The target is a STAS/SEC14 domain-containing protein from the Terrabacteria group. Its site is a largely helical surface, mixing hydrophobic and charged side chains, together with the C-terminal tail.

Target sequence: MSSISIELSTEQLLQAVERLSAQELAAFAARVNALHEQRVTRRLDQTETNLLLRINRPSLTPEEQSRFDHLVARRQNETISVDELQELIALTNKAEASDVVRLQAIQSLAQLRSTSVQALMATLGIKAPRYG

The starting design is a 73-residue, four-helix minibinder: MKLDFDEFYAAIAEYLEENPDLSAGDLRNLLKAARFFYYFRNDRGRRRLLPLLEGEYDREILDRFFRYAARRA

Predicted structure:
């Protein structure tokens, strides 16, 4: 069985709805409201999931983190070369850019859940990103 | 100010909540200051890091944040 797609304008739908009996109109409105609530709920669930992924995303890959830790140790021991210092600066910049996105996600999730940032961080155990 | 890195980070997150118009650059400056304070506390370490800080340093946003953090402590 093939499907046939019919495109209706909002005005055409309203005209059809105006012909419904009072009982039919009430039932239709209830079904429309249910559809709206379902779509809002699904959109909010996706948004929350995306924010949680951003909050839990590490600032650096495990390999990058190892390299960062090594370079920090070489700087503290005063053995870091000029090229190594430039690499440390680049990794630091990458980590900071990622941390900005994370802070913004924490704020957005707190707003979505109608809670304070302090309460959210305590409830979820959100800590500063680790660097060594 | 005597905050550990987790407390410093939480203070920045709370500051953003109270000042939602902070730019990404402002937040990056605050994070950079937090890393300097946490990772490089001795005077020798701080002097070797100055080039990393001076290129991105914004004294005005840091001063505003530290006043905020002092009131919250």

Every structure and outcome here comes from computer prediction, and none is measured. Each trial makes several replacements in the best design so far, called the parent, so its outcome belongs to the whole set.

At the start, the binder's first helix lies along the target's Leu103, Met121 and tail, while its second faces Glu96, Asp99 and Val100.

## Trial 1: positions 9, 27 and 44

Y9F, L27Y and R44H bring a large predicted loss. In the parent, binder Tyr9 hydrogen-bonds to the target's Arg102, and binder Leu27 rests against the target's Val100 and Gln104. Phenylalanine gives up the hydroxyl, and tyrosine at 27 may be too bulky, while Arg44 has little contact to lose. The variant cannot be placed reliably, so the cause is unclear.

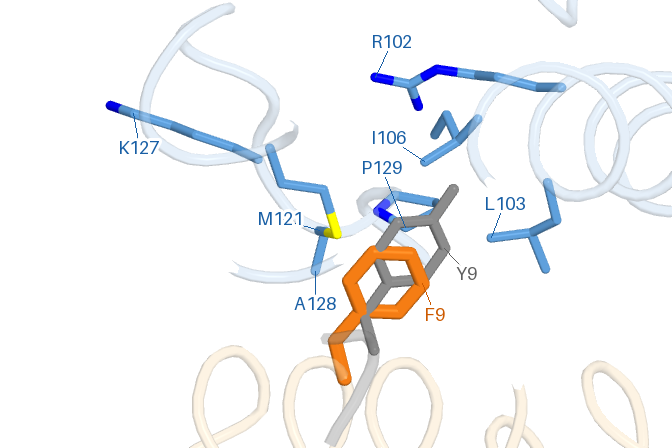
Y9F, with the old side chain in gray, the new one in orange and target residues including Arg102, Leu103 and Met121 in blue. Only one of the repeated predictions is pictured each time, with dashes for its possible hydrogen bonds; only those that persist from model to model count as bonds in the text.

## Trial 2: positions 16, 32 and 70

With L16F, K32R and A70R, computed binding goes up. Binder Phe16 keeps leucine's contacts with the target's Gln104 and Gln107 but leaves Leu103, which binder Leu27 now reaches. Arg32 preserves lysine's salt bridge to the target's Glu96, and position 70 stays off the interface. These modest changes do not clearly explain the result. The variant becomes the parent.

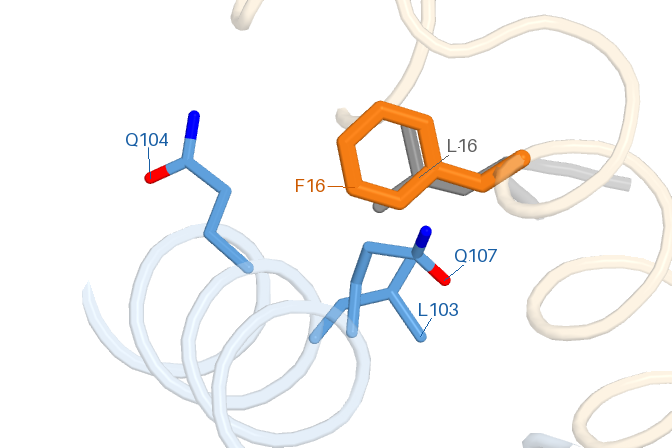
L16F beside the target's Leu103, Gln104 and Gln107.

## Trial 3: positions 2, 6, 9 and 48

The variant carrying K2F, D6P, Y9F and R48T underperforms in silico. Binder Pro6 loses aspartate's salt bridge to the target's Arg130 and its hydrogen bond to the Ala128 backbone. The binder shifts, and its Phe9 leaves the tail, lying against the target's Asp99, Arg102, Leu103 and Ile106. Thr48 gives up arginine's bonds to the target's Arg75, Gln76 and Glu78, so polar links vanish at both ends of the site.

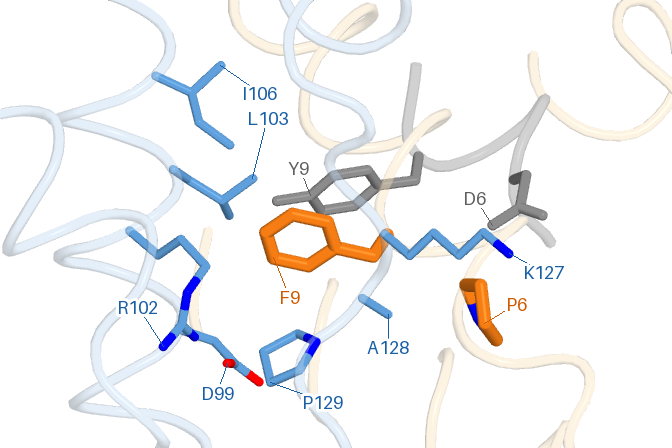
Y9F and D6P with the target's Arg102, Leu103, Ile106 and Lys127.

## Trial 4: positions 17, 48, 49 and 51

Predicted affinity is lower after E17D, R48L, L49M and P51L. Binder Asp17 still hydrogen-bonds to the backbone of the target's Val117 but, one carbon shorter, misses Gln107 and Ser116. Leu48 trades the salt bridge with the target's Glu78 for contact with Leu85. Positions 49 and 51 lose hold of the target's Val72 and Arg75, suggesting that added hydrophobicity does little if it points away.

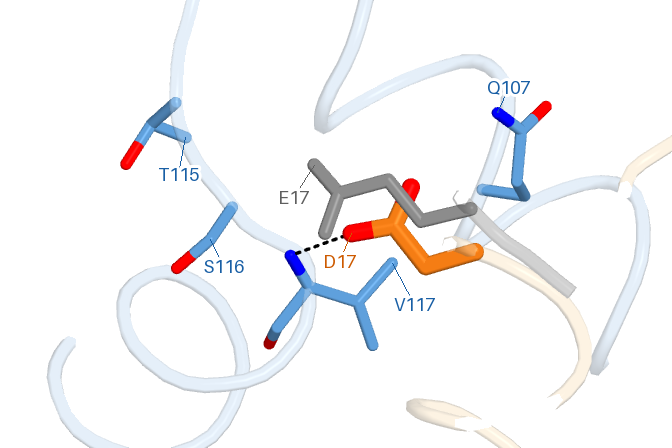
E17D near the target's Gln107, Ser116 and Val117.

## Trial 5: positions 13, 49 and 53

A13E, L49V and L53M make the design far less likely to bind, by the model. No dependable complex emerges. The parent's Ala13 sits against the target's Met121, where glutamate would plausibly force both bulk and charge into a hydrophobic patch. Valine at 49 may also fall short of the target's Val72.

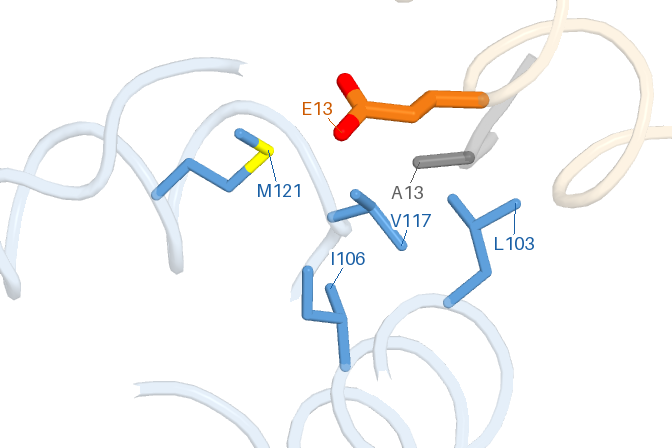
A13E among the target's Leu103, Ile106, Val117 and Met121.

## Trial 6: positions 6, 14 and 28

Computed binding goes down sharply with D6N, E14H and R28W. Neutral Asn6 keeps the hydrogen bond to the target's Ala128 but loses the Arg130 salt bridge, and His14 leaves the target's Gln118. Trp28 spreads over the target's Asn93, Glu96, Ala97 and Val100, yet cannot pair charges with Glu96 as arginine does. Broader contact apparently fails to make up for what is lost.

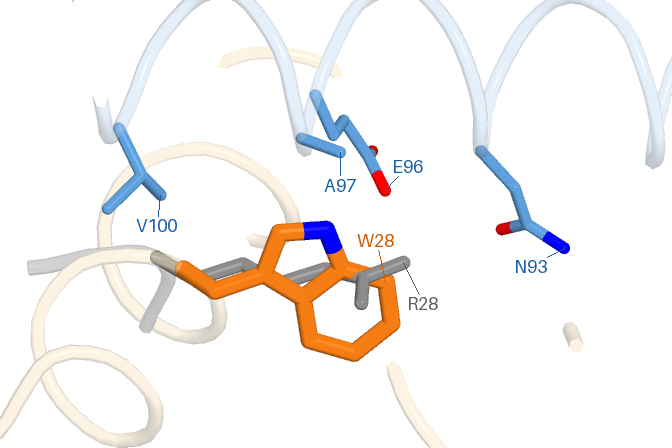
R28W against the target's Asn93, Glu96, Ala97 and Val100.

## Trial 7: positions 13, 17, 39 and 48

Together, A13Y, E17W, Y39S and R48E give a large predicted loss. The variant's placement is uncertain, so only the parent offers clues. Large rings at 13 and 17 could crowd the target's Met121 and Val117. Ser39 may not reach the target's Gly132 backbone as tyrosine does, and Glu48 would face a like charge in the target's Glu78.

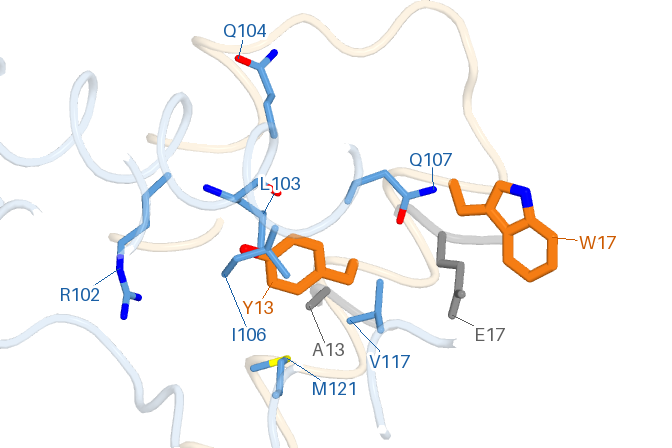
E17W and A13Y, laid onto the parent's pose, near the target's Gln107, Val117 and Met121.

## Trial 8: positions 6, 17, 39 and 48

The combination of D6Y, E17Y, Y39N and R48I underperforms badly in silico. The binder moves, and its Tyr17 reaches the target's Ala110 and Gln111 but loses the hydrogen bond to Val117. Tyr6, Asn39 and Ile48 likewise give up polar links to the target's Arg130, Gly132 and Glu78, respectively. The new nonpolar contacts seem a poor exchange.

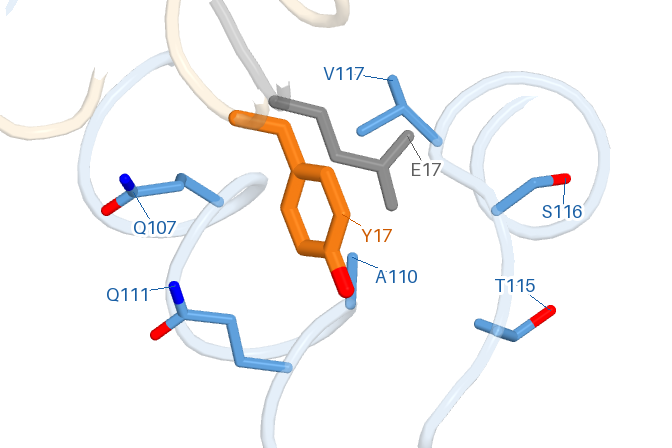
E17Y with the target's Gln107, Ala110, Gln111 and Val117.

## Trial 9: positions 6, 14, 35 and 39

D6G, E14D, R35Y and Y39P leave predicted affinity about level. Gly6 and Asp14 only graze the target, and Pro39 swaps a hydrogen bond to the target's Gly132 for contact with Tyr131. In a shifted pose, binder Tyr35 extends arginine's contact with Tyr131 to the target's Phe68, Thr92, Ala95 and Glu96, and hydrogen-bonds to Asp99. That may offset the losses, but the parent is retained.

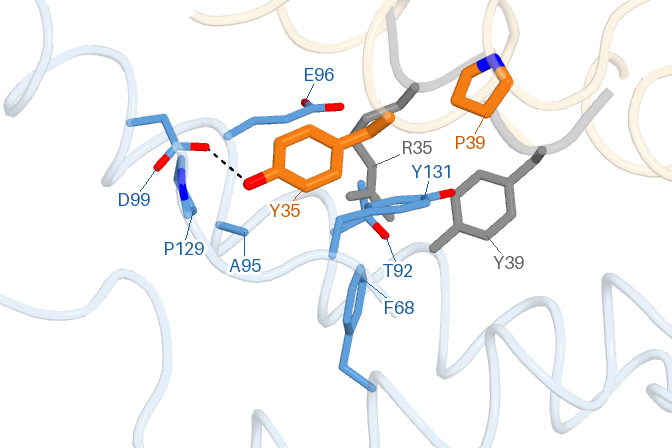
R35Y and Y39P, with the old binder laid onto the new pose, near the target's Phe68, Asp99 and Tyr131.

## Trial 10: positions 6, 9, 16 and 51

D6E, Y9F, F16L and P51E yield a predicted gain. The pose shifts, and binder Phe9, lacking the hydroxyl that bonds to the target's Arg102, lies against Asp99, Arg102, Leu103 and Ile106. The restored Leu16 regains the target's Leu103. Glu6 and Glu51 make little or no contact, but binder Asp4 and Glu7 now engage the target's Lys127, and binder Leu3 meets Arg130.

Y9F also appears in trials 1 and 3, so its value likely depends on its companions, perhaps on this new grip on the tail. The variant becomes the parent.

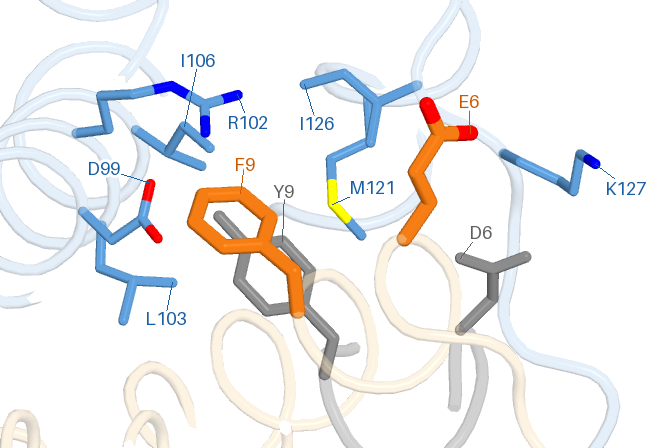
Y9F and D6E near the target's Asp99, Arg102, Leu103, Ile106 and Lys127.

## Trial 11: positions 5, 6, 46 and 69

Predicted affinity is much lower with F5M, E6R, R46S and A69K. Met5, Arg6 and Ser46 find the target's Tyr131, Ala128 and Arg75, respectively, while Lys69 loses alanine's contact with Tyr131. Binder Leu3, Asp4 and Glu7 all release the tail. A positive charge near the target's Lys127 and Arg130 may disturb that arrangement.

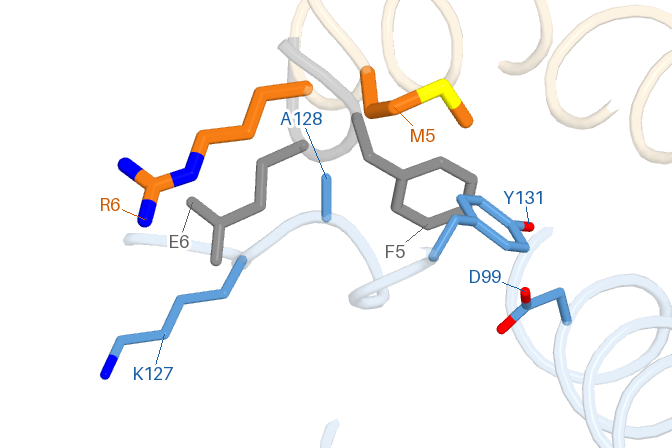
E6R and F5M with the target's Asp99, Lys127, Ala128 and Tyr131.

## Trial 12: positions 14, 35 and 54

After E14Y, R35S and E54Q, the design is less likely to bind, by the model. Binder Tyr14 still covers the target's Gln118, Met121 and Pro129 but lacks glutamate's hydrogen bond to Tyr131. Ser35, short and neutral, loses the salt bridge to the target's Asp99, and Gln54 leaves the target's Asn93. Any of these could contribute.

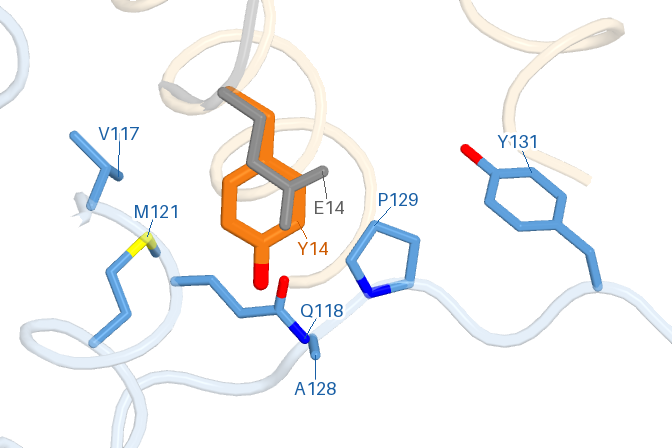
E14Y beside the target's Gln118, Met121, Pro129 and Tyr131.

## Trial 13: positions 24, 27 and 39

A large predicted loss follows A24V, L27A and Y39N. The model cannot settle on a complex. In the parent, Leu27 covers the target's Val100 and Leu103, and Tyr39 now covers the target's Phe68 and Val72. Shrinking both would probably strip hydrophobic contact from two separate patches, whereas position 24 is only at the rim.

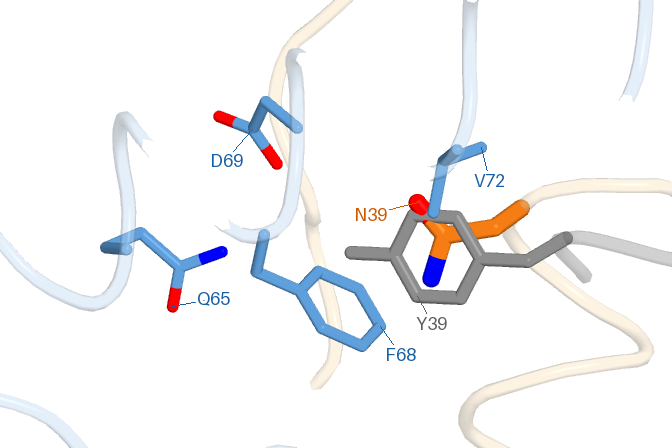
Y39N near the target's Gln65, Phe68, Asp69 and Val72.

## Trial 14: positions 11, 13, 14 and 35

With A11V, A13L, E14R and R35K, computed binding goes down steeply, and the pose is unreliable. The parent's Ala11 lies against the target's Pro129 and Tyr131, and its Ala13 against Met121. Even hydrophobic replacements may be too big here, and crowding would fit all three variants at 13. Arg14 also reverses the charge of a side chain that hydrogen-bonds to the target's Tyr131.

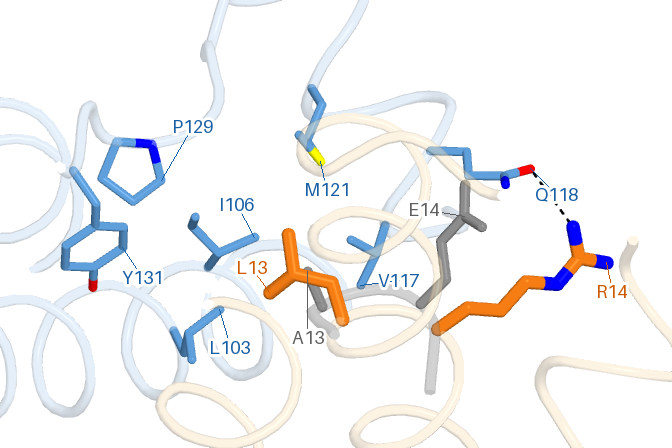
A13L and E14R with the target's Val117, Gln118, Met121 and Tyr131.

## Trial 15: positions 10, 11, 54 and 68

A10P, A11L, E54A and Y68F leave the design much less likely to bind, by the model. Binder Pro10 keeps the target's Met121 but loses Pro129, and Leu11 loses both Pro129 and Tyr131. Ala54 leaves the target's Asn93, and the binder's N-terminal contacts with Lys127 and Arg130 disappear. Larger side chains at 11 again seem ill suited to the tail.

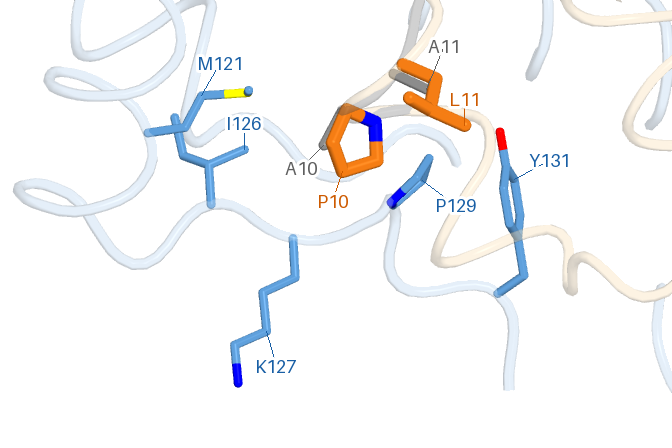
A10P and A11L near the target's Met121, Pro129 and Tyr131.

## Trial 16: positions 10, 14 and 43

The variant with A10P, E14L and D43G underperforms in silico. Here binder Pro10 keeps the target's Met121 and Pro129 and adds Ile126, although proline may distort the helix. Leu14 cannot hydrogen-bond to the target's Tyr131, and Gly43 forfeits aspartate's salt bridge to Arg75. Binder Asp4 and Glu7 again release the target's Lys127.

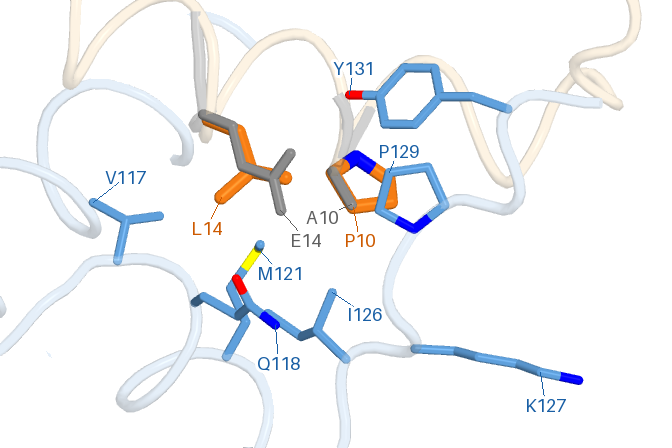
E14L and A10P with the target's Met121, Ile126, Pro129 and Tyr131.

## Trial 17: positions 7, 24, 49 and 73

Predicted affinity is far lower for E7I, A24L, L49F and A73K, with no trustworthy pose to inspect. Ile7 removes a negative charge beside the target's Lys127. The other replacements add bulk near the target's Val100, Arg75 and Tyr131, respectively. Either effect could matter.

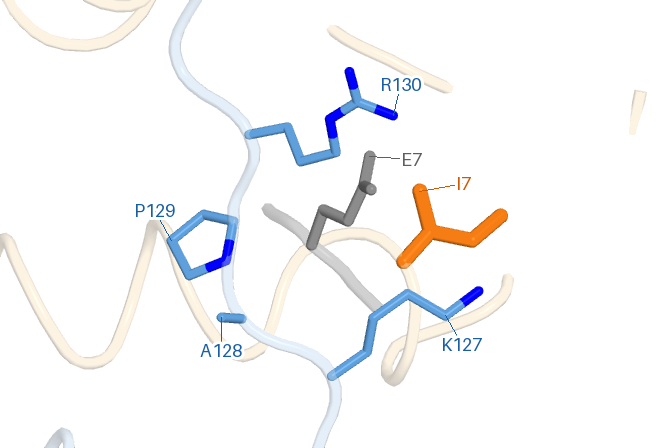
E7I, laid onto the parent's pose, near the target's Lys127, Pro129 and Arg130.

## The best design

The trial 10 variant is the best overall, with a confidently modelled interface and predicted affinity far above the start. It carries D6E, Y9F, K32R, P51E and A70R, with position 16 back to leucine.

Final sequence: MKLDFEEFFAAIAEYLEENPDLSAGDLRNLLRAARFFYYFRNDRGRRRLLELLEGEYDREILDRFFRYARRRA

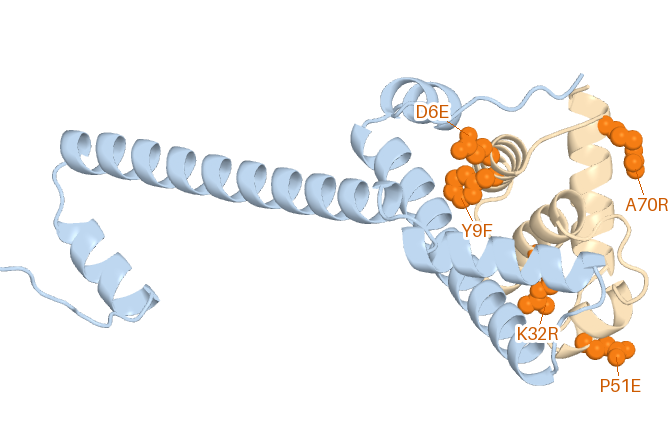
The final complex, with the target in pale blue, the binder in pale orange and side chains that differ from the start as orange spheres.

## What this target wants

No replacement is tested alone, so these preferences are inferences. The predictions favor a hydrophobic center, with binder Phe9, Ile12, Leu16, Leu27 and Leu31 around the target's Leu103. Binder Tyr39 and Phe40 cover a second patch at the target's Val72. Small alanines at binder positions 10, 11 and 13 suit the close approach to the target's Met121 and Pro129.

Around this center, the predictions favor matched polar partners. Binder Arg32 and Arg35 pair with the target's Glu96 and Asp99, though tyrosine at 35 appears tolerated in one combination. Binder Asp4 and Glu7 meet the target's Lys127, and binder Asp43 pairs with Arg75. Binder Glu14 and Glu17 hydrogen-bond to the target's Tyr131 and the Val117 backbone, respectively.

The predictions argue against enlarging binder positions 11 or 13, resizing Leu27, placing proline at 10 or positive charge by the target's basic tail, and trading away salt bridges or hydrogen bonds merely for bulk.